Interviewer: The target is a bacterial type 11 methyltransferase, or possibly one domain of it: MADQASQGFFSPVLRSARLNAARPWLKGTVLDVGCGSGALAAFVDKDKYTGFDQDHQSIEVARRDFPAHGFCTSLPDNAQYDTVVALALLEHLSDPQKELEKWAEKLAPGGNIVLTTPHKAFRIAHDLGAKIGLFSSGAADEHEEMFDRRGLHRLAQQSGLSVVHYERFLAWANQLLVLNAPSRH

The starting minibinder is: DDDERERILAALLAMAIFLKNIDDDDDGGDDEERLLKLIQEALKSSSSDSKELIEALGISPEEAIVIFMGS

Structure prediction before any mutation:
Amino acid sequence: MADQASQGFFSPVLRSARLNAARPWLKGTVLDVGCGSGALAAFVDKDKYTGFDQDHQSIEVARRDFPAHGFCTSLPDNAQYDTVVALALLEHLSDPQKELEKWAEKLAPGGNIVLTTPHKAFRIAHDLGAKIGLFSSGAADEHEEMFDRRGLHRLAQQSGLSVVHYERFLAWANQLLVLNAPSRH
Amino acid sequence: DDDERERILAALLAMAIFLKNIDDDDDGGDDEERLLKLIQEALKSSSSDSKELIEALGISPEEAIVIFMGS
Repeated sequence: MADQASQGFFSPVLRSARLNAARPWLKGTVLDVGCGSGALAAFVDKDKYTGFDQDHQSIEVARRDFPAHGFCTSLPDNAQYDTVVALALLEHLSDPQKELEKWAEKLAPGGNIVLTTPHKAFRIAHDLGAKIGLFSSGAADEHEEMFDRRGLHRLAQQSGLSVVHYERFLAWANQLLVLNAPSRH
Repeated sequence: DDDERERILAALLAMAIFLKNIDDDDDGGDDEERLLKLIQEALKSSSSDSKELIEALGISPEEAIVIFMGS
């Protein structure tokens, strides 16, 4: 799922902020969905980390930079994880509910999904800035669906997940959402 | 151009204020108008104070540029 938009907006500052927002919520074994070149691996023990990305070139870079961490281009069929992480990925999915349900199936009992995604109103600010000549309108063309807080809560509910934590970051332009898979006893 | 930079910083300040004050229950029907008014107010009154006001929100001016223009 890493694509041109993710790489184009993955400046060191923005990437660092996303990693820092997610970092307190990482526990146990971690599946990093859309891991790109593997930046999150720096913060998770090699024995507990799996990075997944369909982009072969990104995975080659990740393996070079983190040779002791595990990376793959196909999701493991039967592995379960304490934390599933998806940073700046949700807005690029054509069917976010279906993908979120797939991620939930990868959770160990009581596990969490940790994700970040731009706030929907950021598009309004960007579009207006382009309209009045502050910058060109480019990046928004690559997003499928952008969410506000209500939309994220609705998505979680539709996917059978509970919201554990929500916060805004990067000048309130981005959202961190932590979701819990209810224990089945 | 100092005048252009000043206008950009004022707009960035307005965008940050706009995003900070988004109502979770609001569907955004008048959000563009509200943002435009914030930009107009920032451009009209200020000038060189925008860097200080951005910093007062807890954002560096460089960070604001990256967030709103570099993304």

Designer: All structures and binding outcomes here are computed predictions, and none is an experimental measurement.

Interviewer: The first candidate carries I22V/G28E. What do the original residues touch?

Designer: The binder's loop residue Ile22 rests against target Ala121, while Gly28 in helix 2 has no regular partner. The pair is predicted to boost binding and becomes the running best. Val22 keeps the Ala121 contact and Glu28 finds no lasting one, so contacts don't explain the gain.

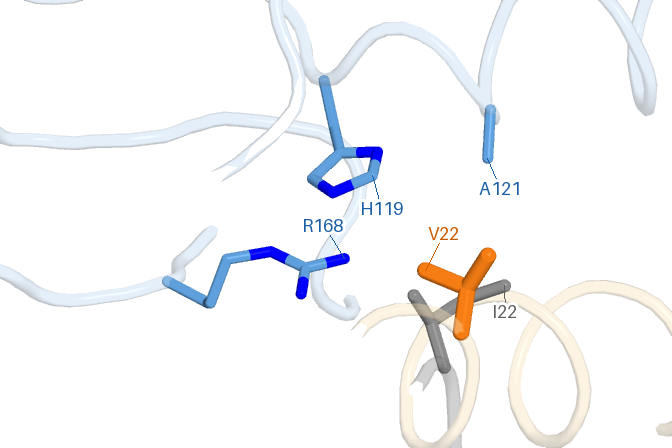
I22V beside target His119, Ala121 and Arg168, with the old side chain gray, the new one orange and target residues blue. The close-ups each come from a single predicted structure, whose polar contacts are dashed; the text goes by what most predictions agree on, which may be fewer bonds.

Interviewer: What about L9I/I65K/S71L?

Designer: Binder Leu9 in helix 1, Ile65 in helix 4 and the terminal Ser71 make no consistent contact with the target. The mutations are predicted to be strongly deleterious, leaving no reliable bound arrangement. Lysine in place of a hydrophobic residue might disturb the binder's own fold, but any of the three could be responsible.

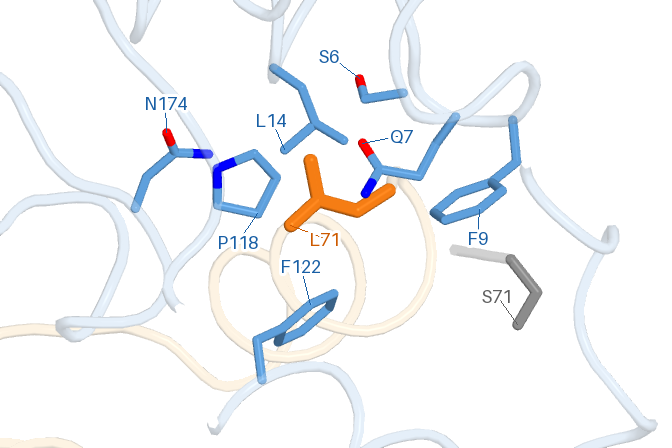
S71L overlaid on the earlier design's pose, near target Gln7, Leu14 and Phe122.

Interviewer: And A11L/M69F?

Designer: Binder Ala11 in helix 1 meets target Leu134, and Met69 in helix 4 meets Phe135. Enlarging both is predicted to diminish binding sharply. The complex can't be modelled with confidence, perhaps because this hydrophobic patch has little room for extra bulk.

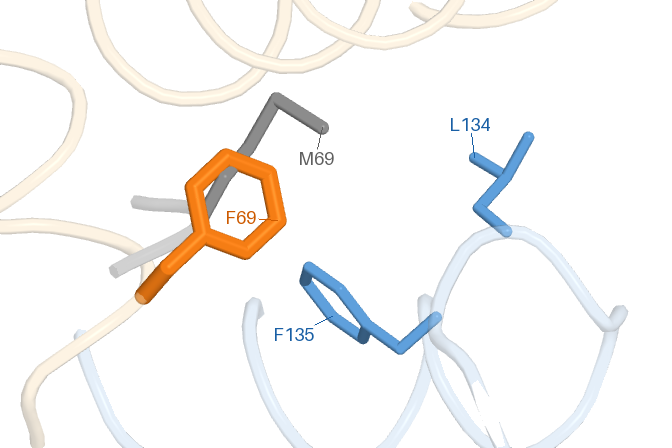
M69F with target Leu134 and Phe135.

Interviewer: How does A11K/A16M fare?

Designer: Besides Ala11 on target Leu134, this changes binder Ala16, also in helix 1, which only grazes Trp172. The combination is predicted to be harmful. Lys11 reaches target Ile132 and Leu134, and Met16 reaches Ala171, but binder Ile59 loses Trp172 and Val66 loses Phe10 and Leu14. The longer side chains may push the binder away from those contacts.

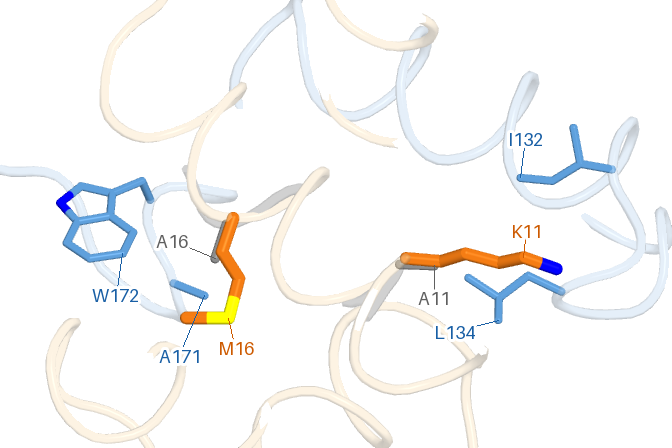
A11K/A16M with target Ile132, Leu134, Ala171 and Trp172.

Interviewer: Next is A16V/D24E/V66I.

Designer: Binder Ala16 skims target Trp172, loop residue Asp24 has no steady partner in the running best, and Val66 in helix 4 lies on Phe10, Val13 and Leu14. These mutations are predicted to be beneficial, and all three carry forward. Val16 now sits against Trp172, Ile66 keeps the same partners and Glu24 remains free, though binder Leu57 loses Trp172 and Phe68 loses Ala171. Slightly larger hydrophobic side chains plausibly fill space better, but no single mutation can be credited.

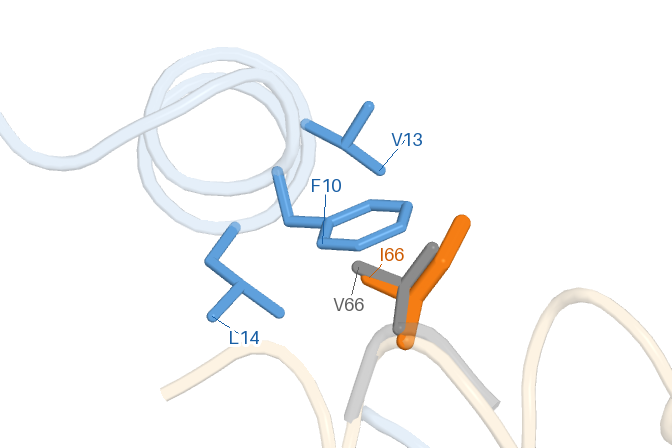
V66I against target Phe10, Val13 and Leu14.

Interviewer: What happens with D23E/I66L?

Designer: Binder Asp23, in a loop, hydrogen-bonds to target His119 and Tyr166, touches Arg149 and forms a salt bridge with Arg168. Ile66 covers Phe10, Val13 and Leu14. The change is predicted to be neutral, so the running best stands. Glu23 keeps His119 and gains a hydrogen bond to Arg149's backbone, but gives up Tyr166 and Arg168 and approaches the negative Asp148. Leu66 loses only Phe10. Gains and losses may roughly cancel.

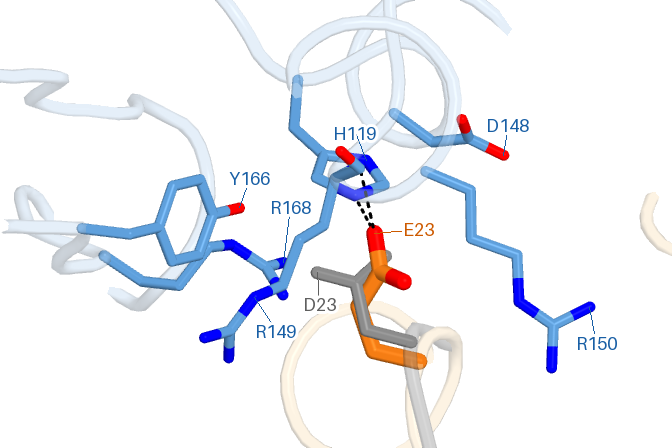
D23E among target His119, Asp148, Arg149, Tyr166 and Arg168.

Interviewer: And M15V/I66R?

Designer: Binder Met15 in helix 1 contacts target Ala125, and Ile66 sits on the Phe10, Val13 and Leu14 patch. A steep drop in binding is predicted. Val15 still meets Ala125, but Arg66 retains only Val13, even as binder Leu57 and Phe68 regain their earlier partners. A charged side chain probably suits that greasy patch poorly, though shortening Met15 may also cost something.

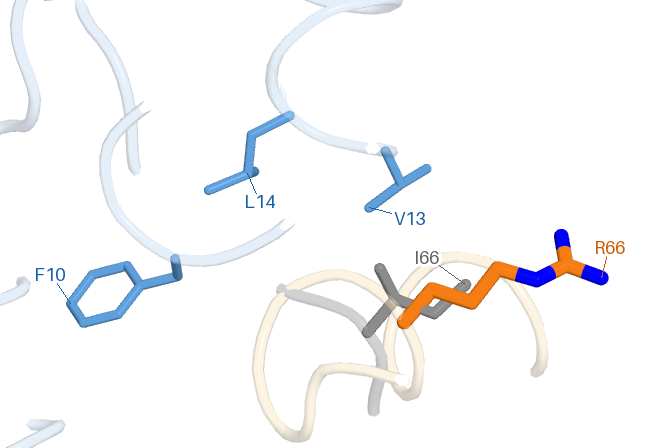
I66R with target Phe10, Val13 and Leu14.

Interviewer: What does I8F/G70V do?

Designer: Binder Ile8 in helix 1 brushes target Leu134, and Gly70 in the tail brushes Gln7 and Phe10. The pair is predicted to be very harmful. Phe8 now contacts target Leu134 and Phe135, and Val70 contacts Phe10 and Leu14, while binder Ile66 loses Leu14 and other contacts shift. The added bulk may reseat helix 4, so new contacts need not mean a better fit.

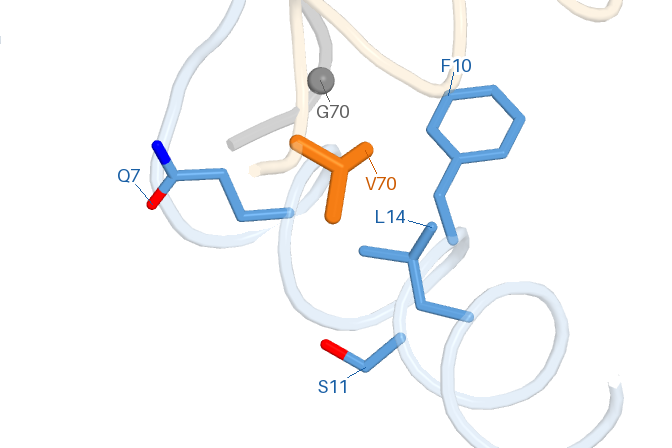
G70V near target Gln7, Phe10, Ser11 and Leu14.

Interviewer: How about L19F/F68L?

Designer: Binder Leu19 in helix 1 nestles among target Ala121, Phe122, Trp172 and Ala173, with a backbone hydrogen bond to Arg168. Phe68 in helix 4 also touches Phe122. This exchange is predicted to diminish binding. Phe19 keeps those partners and adds Ala125, while Leu68 moves to Phe135. Binder Ala11, Ile59 and Ile67 lose Leu134, Trp172 and Leu170 respectively, suggesting that the rearrangement loosens the surrounding interface.

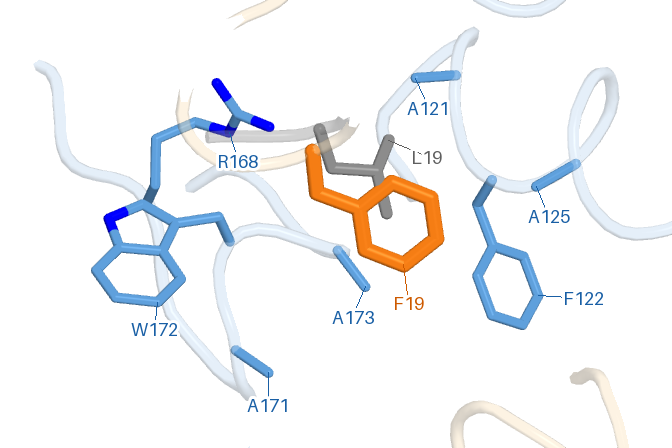
L19F among target Ala121, Phe122, Ala125, Trp172 and Ala173.

Interviewer: Then D23T/L35T?

Designer: Binder Asp23 makes its polar links to target His119, Tyr166 and Arg168, and Leu35 in helix 2 lies against Ala125 and Leu128. Together the mutations are predicted to be severely deleterious, and no dependable binding mode emerges. Threonine can't form the salt bridge at 23 and offers less hydrophobic surface at 35, so either loss might matter.

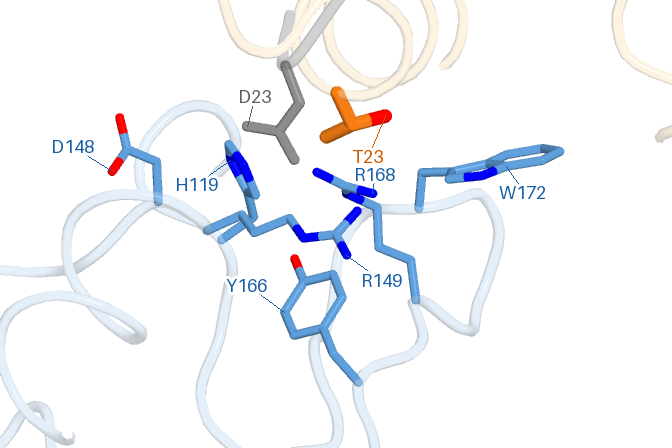
D23T near target His119, Arg149, Tyr166 and Arg168.

Interviewer: What about L19A/S71N?

Designer: Binder Leu19 fills the pocket between target Ala121, Phe122, Trp172 and Ala173, while Ser71 lightly touches Gln7, Leu14 and His126. The prediction is that this diminishes binding. Ala19 keeps only Trp172 and the backbone bond to Arg168, and Asn71 has no regular partner. Binder Phe68 reaches Ala125 and Ala173, but Val22 loses Ala121 and Ile39 loses Ile132. An underfilled pocket is a likely cause.

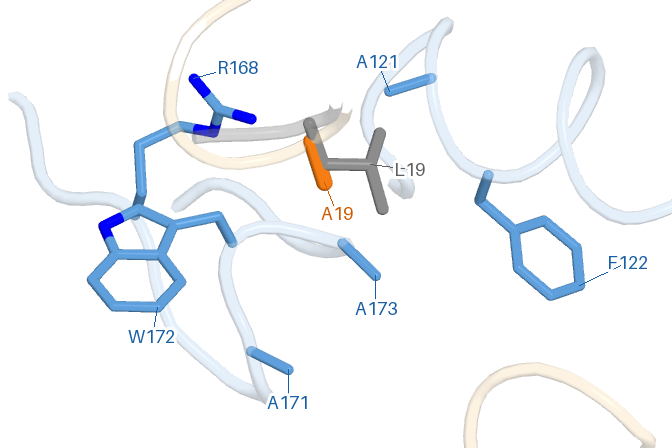
L19A with target Ala121, Phe122, Trp172 and Ala173.

Interviewer: And D31Q/L36Q?

Designer: Both are in the binder's helix 2, where Asp31 grazes target Ile124 and Leu36 contacts Leu128. They are predicted to be helpful and join the running best. Gln31 settles against Ile124, and Gln36 keeps Leu128. Binder Phe18 gains Ala125, and Glu24, though close to the like-charged Asp148, takes over the His119 hydrogen bond from Asp23, which also loses Tyr166. Neutral glutamine may suit this hydrophobic edge better than aspartate, although the two mutations can't be separated.

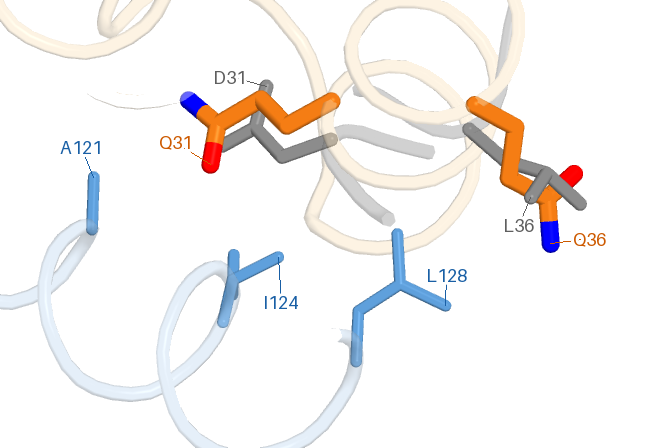
D31Q/L36Q with target Ala121, Ile124 and Leu128.

Interviewer: How does D25E/E32P compare?

Designer: The binder's loop residue Asp25 forms a salt bridge with target Arg150. Glu32 in helix 2 forms another with Lys131 and leans on Leu128. The candidate is predicted to be deleterious. Glu25 hardly reaches Arg150, and Pro32 touches Ile124 instead of the former partners. Losing the salt bridges probably hurts, and proline may also distort the helix.

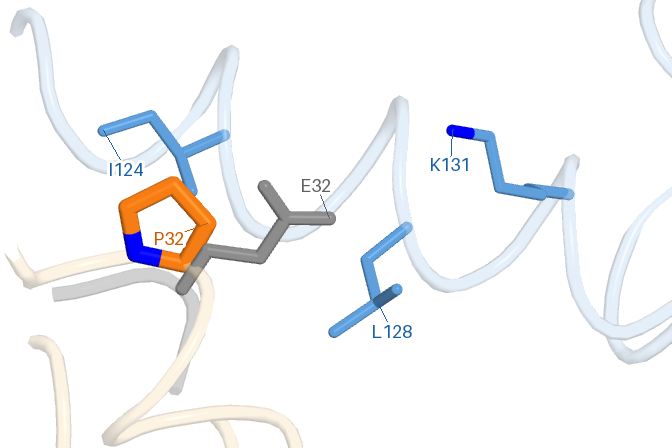
E32P with target Ile124, Leu128 and Lys131.

Interviewer: What about L19A/E32T?

Designer: Binder Leu19 occupies the pocket by target Phe122 and Trp172, and Glu32 contacts Leu128 and Lys131. Predicted binding falls drastically, with no trustworthy placement of the binder. Removing a hydrophobic anchor and a salt bridge together is presumably too much.

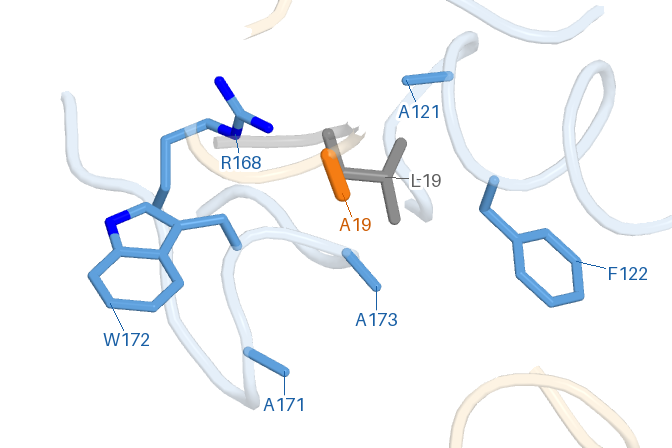
L19A beside target Ala121, Phe122, Arg168 and Trp172.

Interviewer: And L19A/S71V?

Designer: Binder Leu19 sits in the same pocket, and Ser71 now just skims target Phe122. This pairing is predicted to be highly harmful. Ala19 holds only Trp172 and the Arg168 backbone bond, and Val71 makes no lasting contact. Binder Met15 loses Phe135, Phe18 loses Ala125 and Val22 loses His119, so leucine may help seat its neighbours.

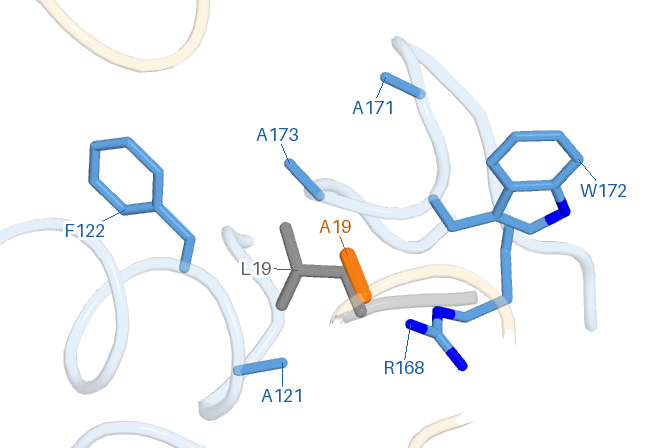
L19A near target Phe122, Ala171, Trp172 and Ala173.

Interviewer: What about L19A/S48E?

Designer: Binder Leu19 contacts target Ala121, Phe122, Trp172 and Ala173, whereas Ser48 in helix 3 has no steady partner. The mutations are predicted to diminish binding greatly. Glu48 stays free, and Ala19 again keeps just Trp172 and Arg168. Binder Phe68 reaches Ala125 and Ala173, apparently without compensating. L19A never appears alone, but every candidate carrying it does worse, which points to the missing leucine.

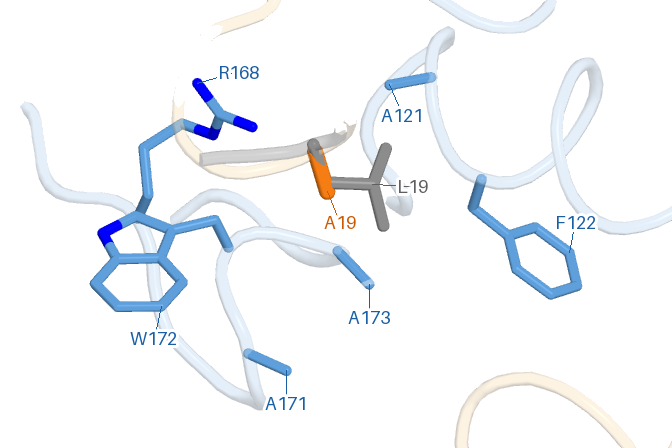
L19A facing target Ala121, Phe122, Arg168 and Ala173.

Interviewer: Which design is best overall?

Designer: The one combining A16V/I22V/D24E/G28E/D31Q/L36Q/V66I. It is predicted to bind far better than the starting design, with a confidently modelled interface.

Its sequence is: DDDERERILAALLAMVIFLKNVDEDDDEGDQEERLQKLIQEALKSSSSDSKELIEALGISPEEAIIIFMGS

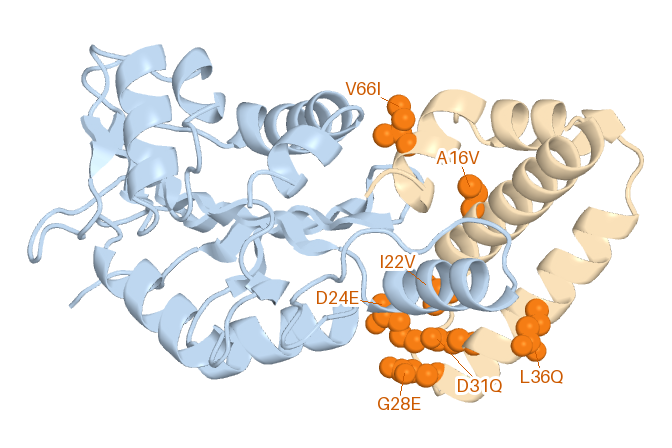
The final complex, with the target pale blue, the binder pale orange and side chains that differ from the start as orange spheres.

Interviewer: What does this target want from a binder?

Designer: The predictions favor a closely fitted hydrophobic centre. Binder Leu19 fills the pocket of target Ala121, Phe122, Trp172 and Ala173, supported by Met15, Val16 and Phe18. Binder Leu35 and Ile39 cover target Leu128, while Ile59, Phe68 and Met69 meet Trp172, Phe122 and Phe135 respectively. Position 66 suits a branched hydrophobic residue against target Val13 and Leu14.

At the rim, they favor acidic residues facing the target's positive charges: binder Asp25 with Arg150, Glu32 with Lys131 and, in the final model, Glu28 with Lys120. Binder Glu24 hydrogen-bonds to target His119, and glutamines at 31 and 36 fit along Ile124 and Leu128.

They disfavor shrinking or enlarging Leu19, adding bulk at 8, 11, 69 or 70, placing positive charges at 11 or 66, putting threonine at 23 and 35, and giving up Glu32's salt bridge. Because the mutations come in groups, these are inferences, and the case for keeping Leu19 is the strongest.